The target was an IMPACT family protein from Nocardioidaceae.

Target sequence: MHAYSTIARDASAEIEVKHSVFRCTVQRVEAEDDARALVARLRKELWDARHHCSAFVIGPDGRLQRSSDDGEPAGTAGEPMLDVVVGAGLSDVAVVVSRWFGGTLLGAGGLVRAYSDAVRAGLDAAGTRRRELVRELEVEIDPAEA

Starting minibinder: REFLRELGSNAEDFAKLSQEEREEFIEEQREEVRNPPPDFSERNRRRLRRELEAYEEYDEELKAEEGQ

A model of the two together, with the target as the first chain:
């Protein structure tokens, strides 16, 4: 594998579903700690959002995949979000959807669609680019050895 | 009790609804189970059914408490 796809730029986008606002923040990340730091930062900055659901894919072959529902009904947020990222063929990216509850209850179907749509909007804003593999994980040939 | 963990924060929101509002919400979920989004996977279709069962069970519990 010589290359893989990631986002072109960090970005955010917002959608509204039945008076709830879902804001997707998209950030390039290269390690699990970076993705978790993003979630922590957003919890602090967007303290009034009820949920900060997340998904991330890390590694040139997408081997590290994680998601979180952050208090939404099980499987209704993080997994749909991760599916969108994986389906787009992207890695080294984290997405966080912050939700402000608008007073209208959404069931499982509505939530799955809202979280998926929020991530699609965020990824559309971020764009994509191809990234060449960095050789930091491989032995470099020292010119003195030649 | 397991069904409450399934619902997450929706459990509290659901419990704040009137009995009529809960019945309307449950009927919306029933309709979605009958006519799921065409792009929903089998896993998501099962999730619709599991969540519907959880709301129905919680509604029965809430109605019993309200009848006291």
């Amino acid at each position: 594998m010589h290359a893989y796809s990631t986002i072109a730029r960090d970005a955010s986008a917002e959608i509204e579903v039945k008076h709830s606002v879902f804001r997707c923040t998209v950030q390039r990340v290269e390690a699990e700690d970076d993705a978790r730091a993003l979630v922590a930062r957003l919890r602090k900055e967007l303290w009034d959002a009820r949920h900060h659901c997340s998904a991330f894919v890390i590694g040139p072959d997408g081997r590290l995949q994680r998601s979180s529902d952050d208090g939404e009904p099980a499987g209704t947020a993080g997994e749909p979000m991760l599916d969108v990222v994986v389906g787009a063929g992207l890695s080294d990216v984290a997405v966080v959807v912050s939700r402000w509850f608008g007073g209208t209850l959404l069931g499982a179907g509505g939530l799955v669609r809202a979280y998926s749509d929020a991530v699609r909007a965020g990824l559309d804003a971020a764009g994509t680019r191809r990234r060449e593999l960095v050789r930091e994980l491989e032995v470099e040939i020292d010119p003195a050895e030649a | 009790r397991e069904f409450l963990r399934e619902l997450g924060s929706n459990a509290e929101d659901f419990a704040k609804l009137s009995q009529e509002e809960r019945e309307e919400f449950i009927e919306e979920q029933r309709e979605e189970v009958r006519n799921p989004p065409p792009d929903f996977s089998e896993r998501n279709r099962r999730r619709l059914r599991r969540e519907l069962e959880a709301y129905e069970e919680y509604d029965e519990e809430l109605k019993a408490e309200e009848g006291q």

The structures and binding effects described here are computed predictions, not laboratory measurements.

## Mutant 1: Phe25Leu and Asn44Gly

With Phe25Leu and Asn44Gly present, the binder's predicted hold loosened sharply. Phe25, in helix 3, had rested on the target's Leu105, Leu106 and Gly107, while Asn44 only grazed target Val112. No reliable bound structure emerged. Leucine may have covered that loop poorly, or glycine may have destabilized helix 4.

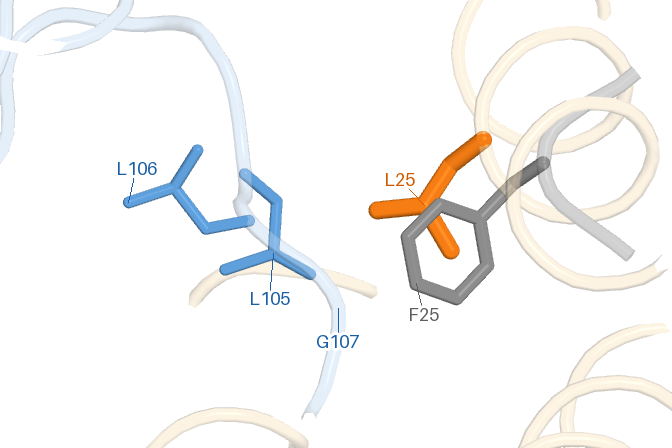
Phe25Leu beside target Leu105, Leu106 and Gly107, with the old side chain gray, the new one orange and target residues blue. Only one of the repeated predictions is pictured each time, with dashes for its possible hydrogen bonds; the text goes by what most predictions agree on, which may be fewer bonds.

## Mutant 2: Gln29Trp and Phe40Leu

Predicted binding under Gln29Trp and Phe40Leu was severely impaired. Phe40 had reached from a binder loop onto target Gly109 and Val112, and Gln29 had skimmed target Gly107 and Ala108. This mutant's placement was also uncertain. Losing the phenyl ring and crowding the site with tryptophan were both plausible causes.

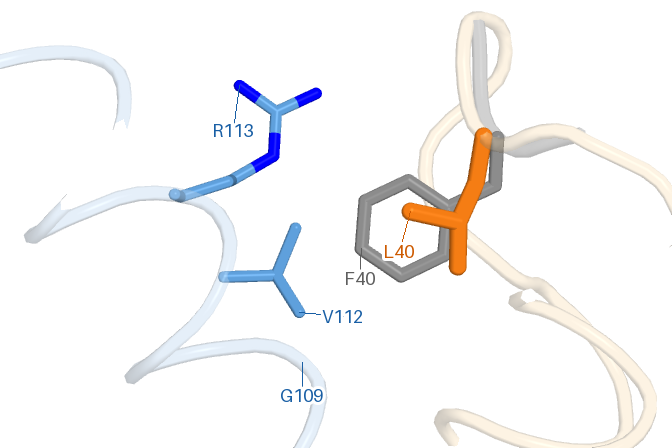
Phe40Leu, overlaid on the earlier design's pose, with target Gly109, Val112 and Arg113.

## Mutant 3: Ser9Gln and Phe14Trp

I'd call Ser9Gln with Phe14Trp a heavy loser for predicted binding. In helix 2, Ser9 had hydrogen-bonded to target His51, whereas glutamine merely leaned against it. Tryptophan kept Phe14's contact with target Leu105. Serine's short reach may have suited this spot, though the larger ring could also have hurt.

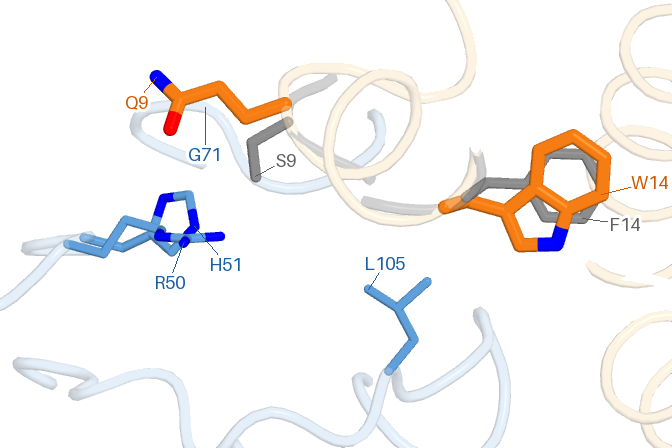
Ser9Gln and Phe14Trp with target Arg50, His51, Gly71 and Leu105.

## Mutant 4: Glu6Pro and Ala54Ile

Once the binder acquired Glu6Pro and Ala54Ile, the modelled complex was more stable, and this mutant replaced the starting design as the incumbent. Proline, in helix 1, kept the backbone hydrogen bond to target Ala74. Position 54, in helix 4, made no lasting target contact before or after, and binder Ser9 lost its side-chain bond to target Gly71. The contacts did not explain the gain, though proline may have stiffened the backbone usefully.

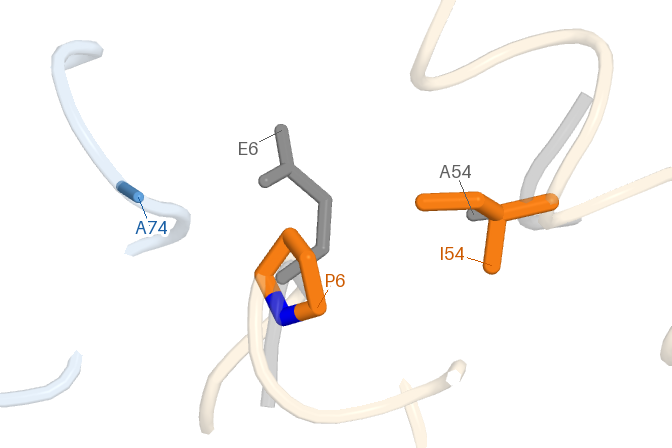
Glu6Pro and Ala54Ile with target Ala74.

## Mutant 5: Asp13Ile and Glu51Phe

Asp13Ile with Glu51Phe greatly weakened predicted binding. Isoleucine, in helix 2, still lay against target Phe101 and Leu105 but could not replace Asp13's salt bridge to target Arg50. Phenylalanine pressed on target Pro73, Gly107 and Ala108, in an area Glu51 had only brushed. Backbone bonds to target Gly71 and Ala74 vanished, as did binder Arg43's salt bridge to target Glu79. The added packing apparently could not repay these polar losses.

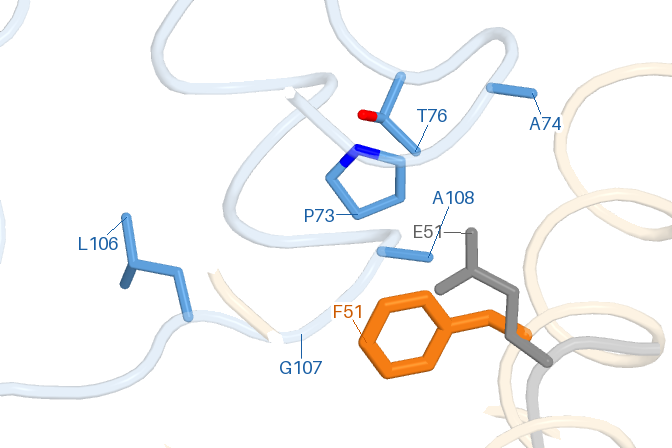
Glu51Phe with target Pro73, Ala74, Thr76, Leu106, Gly107 and Ala108.

## Mutant 6: Pro6Phe and Gly8Asp

With Pro6Phe and Gly8Asp in place, the computed grip was much looser. Phe6 kept the backbone bond to target Ala74, Asp8 sat more firmly on target Gly71 than glycine had, and binder Ser9 regained its side-chain bond there. None of this accounted for the drop. Proline and the loop glycine have unusual backbone preferences, so replacing either may have strained the local shape.

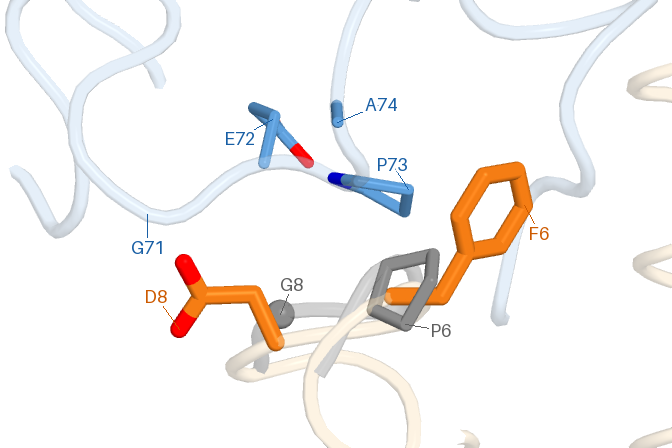
Gly8Asp and Pro6Phe with target Gly71, Glu72, Pro73 and Ala74.

## Mutant 7: Leu17Pro and Glu51Gln

Modelled binding under Leu17Pro and Glu51Gln was badly impaired. Loop residue 17 lost its faint contact with target Leu105, while position 51 went from glancing contacts to a hydrogen bond with target Ala74's backbone. These small changes hardly explained the result, and proline may instead have distorted the binder's loop.

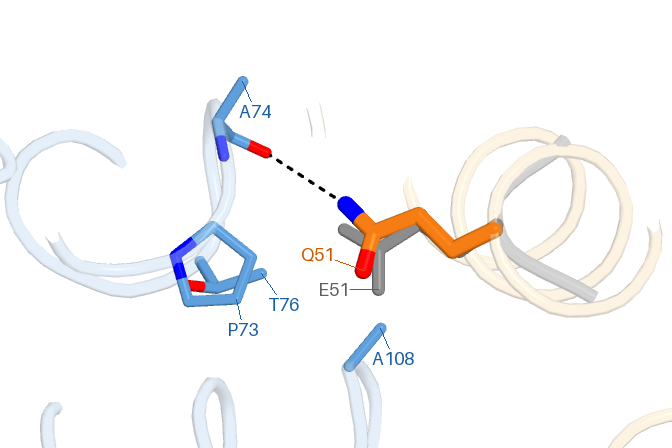
Glu51Gln with target Pro73, Ala74, Thr76 and Ala108.

## Mutant 8: Asp13Val and Asn44Leu

I'd rate Asp13Val with Asn44Leu a major loss for predicted affinity. Valine retained the packing on target Phe101 and Leu105 but gave up the salt bridge to target Arg50. Leu44 touched target Val112 as asparagine had, yet binder Phe40 lost its contact there, and Pro6 its bond to target Ala74. The missing charge was one suspect, and competition between Leu44 and Phe40 another.

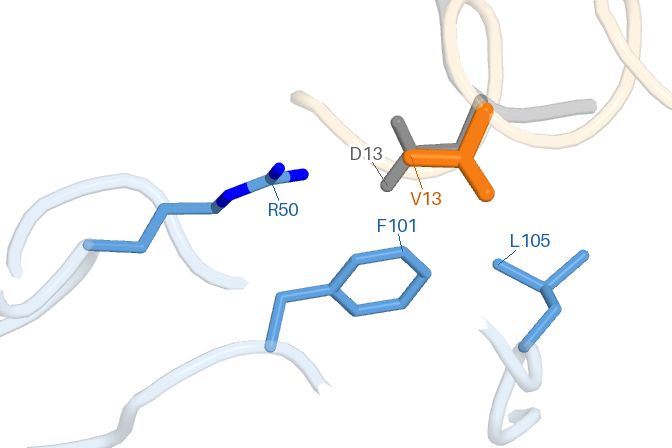
Asp13Val with target Arg50, Phe101 and Leu105.

## Mutant 9: Arg47Val and Arg50Glu

When the binder took on Arg47Val and Arg50Glu, the complex was predicted to be more stable, making this the new incumbent. Arg47, in helix 4, had formed a salt bridge with target Glu79 and hydrogen-bonded to the backbone of target Ala74 and Gly75. Valine only skimmed the surface, and binder position 50 had no persistent contact in either form.

However, binder Arg43 gained a salt bridge to target Asp83. That pairing, or less repulsion along an arginine-rich helix, may have outweighed the losses, though neither mutation was tested alone.

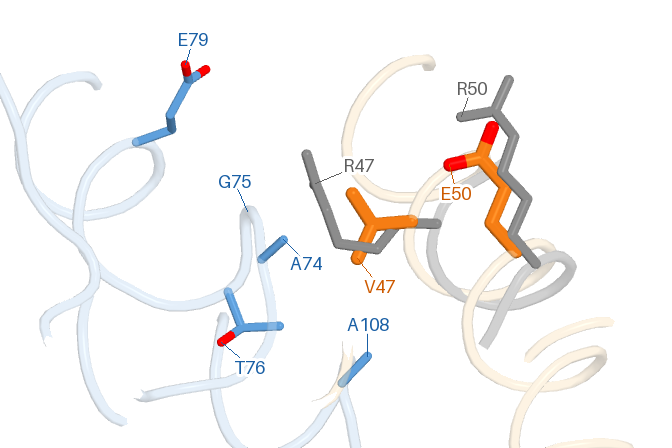
Arg47Val and Arg50Glu with target Ala74, Gly75, Thr76, Glu79 and Ala108.

## Mutant 10: Pro6Ala and Asp59Asn

Given Pro6Ala and Asp59Asn, the binder's expected hold loosened. Alanine preserved the backbone bond to target Ala74, and position 59 stayed off the interface. Binder Asp13 slipped off target Leu105 as Glu51 settled onto target Ala108. The result fitted a role for proline's rigidity without proving one.

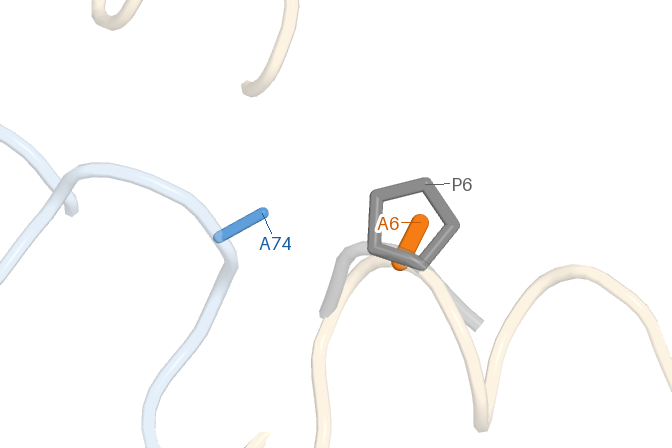
Pro6Ala with target Ala74.

## Mutant 11: Asn10Arg and Asp13Ala

Computed binding suffered greatly under Asn10Arg and Asp13Ala. Asn10 had nestled against target Pro73 and Leu105 and hydrogen-bonded to the backbone of Leu106. Arginine kept only the Pro73 contact, and Ala13 could not pair with target Arg50. Binder Pro6 and Ser9 also lost their hydrogen bonds to the target, suggesting that this whole stretch had been unseated.

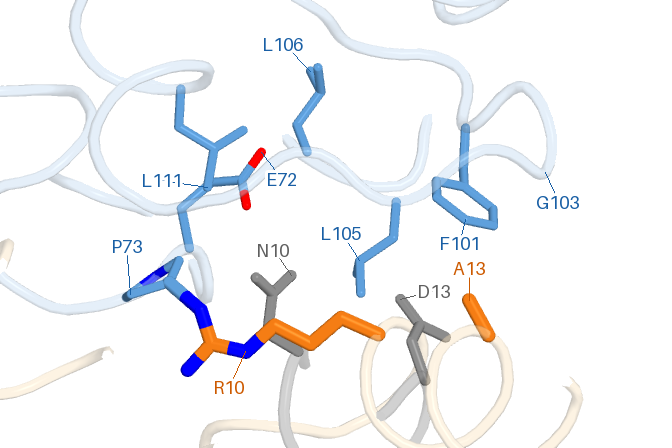
Asn10Arg and Asp13Ala with target residues including Pro73, Phe101, Leu105 and Leu106.

## Mutant 12: Leu7Tyr and Ser9Gln

I'd call Leu7Tyr with Ser9Gln a loser for modelled binding. Tyrosine lost Leu7's light touch on target Glu72 and Pro73. Gln9 bonded to target Arg50 instead of His51 and Gly71, and binder Asn10 switched its hydrogen bonding from target Leu106 to Glu72 and Arg99. As in mutant 3, glutamine seemed too long to reproduce serine's arrangement.

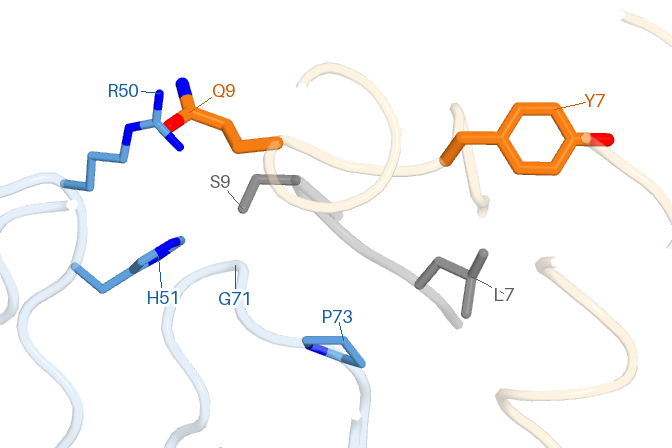
Ser9Gln and Leu7Tyr with target Arg50, His51, Gly71 and Pro73.

## Mutant 13: Asp13Glu and Glu51Gln

Asp13Glu with Glu51Gln left predicted binding essentially unchanged, so the incumbent stayed. Glu13 maintained the salt bridge to target Arg50 and the packing on Phe101 and Leu105, suggesting that charge mattered more than exact length. Gln51 made firmer contact with target Ala108. Its tolerance here pointed to Leu17Pro as the likelier problem in mutant 7.

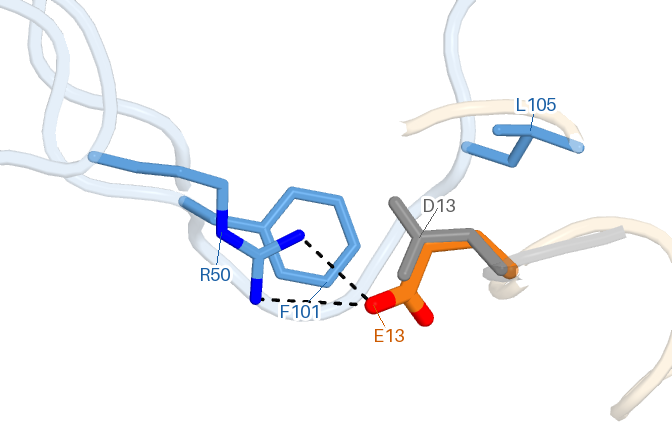
Asp13Glu with target Arg50, Phe101 and Leu105.

## Mutant 14: Pro6Phe and Gln29Leu

After the binder picked up Pro6Phe and Gln29Leu, the computed complex was far less stable. Phe6 added packing to the backbone bond with target Ala74, while position 29 still only grazed target Gly107. Binder Asp13 and Glu32 lost touch with target Leu105 and Gly109, respectively. Both mutants with Phe6 fared very poorly, although each carried another mutation.

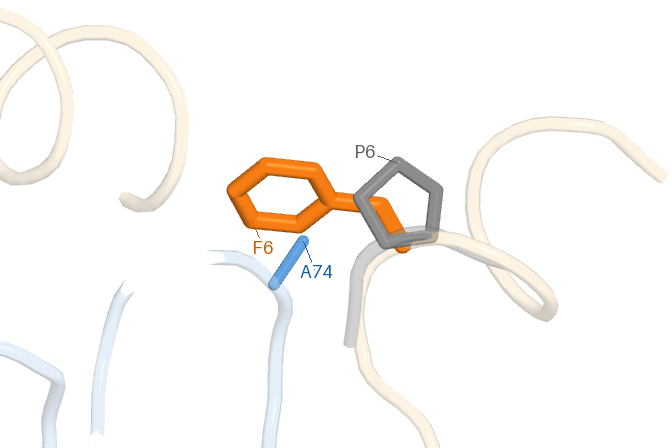
Pro6Phe with target Ala74.

## Mutant 15: Pro6Val and Asp13Phe

Pro6Val with Asp13Phe weakened expected binding. Valine retained the backbone bond to target Ala74. Phe13 lay against target Arg50 and Phe101, without aspartate's salt bridge or its contact with Leu105. An aromatic ring may have been a poor substitute for the charge, though losing proline could also have contributed.

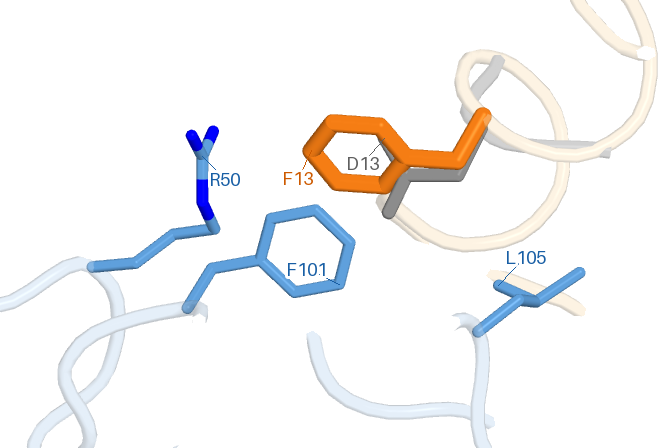
Asp13Phe with target Arg50, Phe101 and Leu105.

## Mutant 16: Asn44Gln and Glu51His

With Asn44Gln and Glu51His present, the predicted grip held about steady, and the incumbent was kept. Gln44 brushed target Pro80 and Asp83 in addition to Val112. His51 replaced glutamate's faint contacts with packing on target Pro73 and Ala74 and a hydrogen bond to Ala74's backbone. The added contacts brought no clear benefit, for reasons the structure did not reveal.

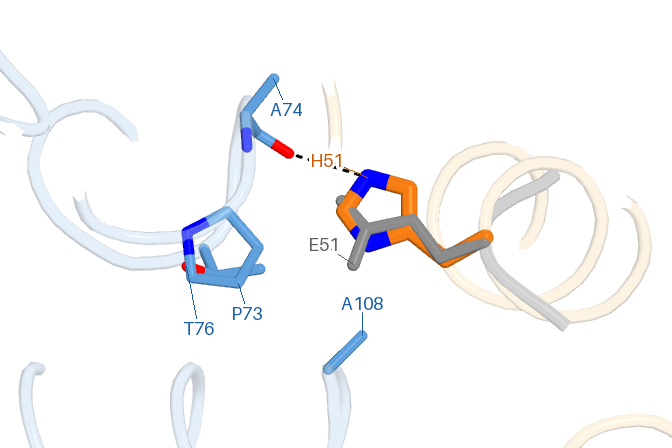
Glu51His with target Pro73, Ala74, Thr76 and Ala108.

## The final design

Mutant 9 was the best overall. It carried Glu6Pro, Arg47Val, Arg50Glu and Ala54Ile, and was predicted to bind far better than the starting design.

Final sequence: REFLRPLGSNAEDFAKLSQEEREEFIEEQREEVRNPPPDFSERNRRVLREELEIYEEYDEELKAEEGQ

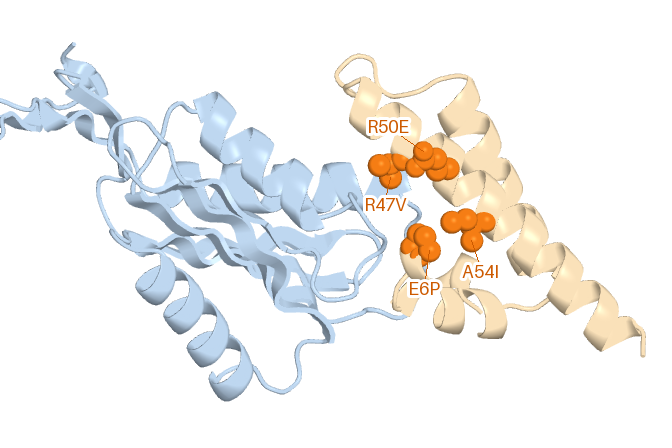
The final complex, with the target pale blue, the binder pale orange and side chains that differ from the start as orange spheres.

## What this target wanted

The predictions favored compact polar residues on binder helix 2: Ser9 for target His51 and Gly71, Asn10 for the backbone of target Leu106, and aspartate or glutamate at 13 for target Arg50. Hydrophobic side chains covered the neighboring surface, with binder Phe14 and Phe25 on target Leu105, Phe40 on Gly109 and Val112, and Leu48 on Ala108. Binder Arg43 supplied a positive charge for target Glu79 and Asp83. Proline appeared preferable at position 6, while Arg47 was dispensable and position 51 accepted glutamine or histidine.

Because the mutations came in pairs, individual blame remained uncertain. Still, the predictions argued against removing the binder's negative charge at 13, lengthening the side chains at 9 or 10, shrinking Phe25 or Phe40, and disturbing the loops at Gly8 or Leu17. They favored keeping helix 2's polar contacts over trading them for extra hydrophobic bulk.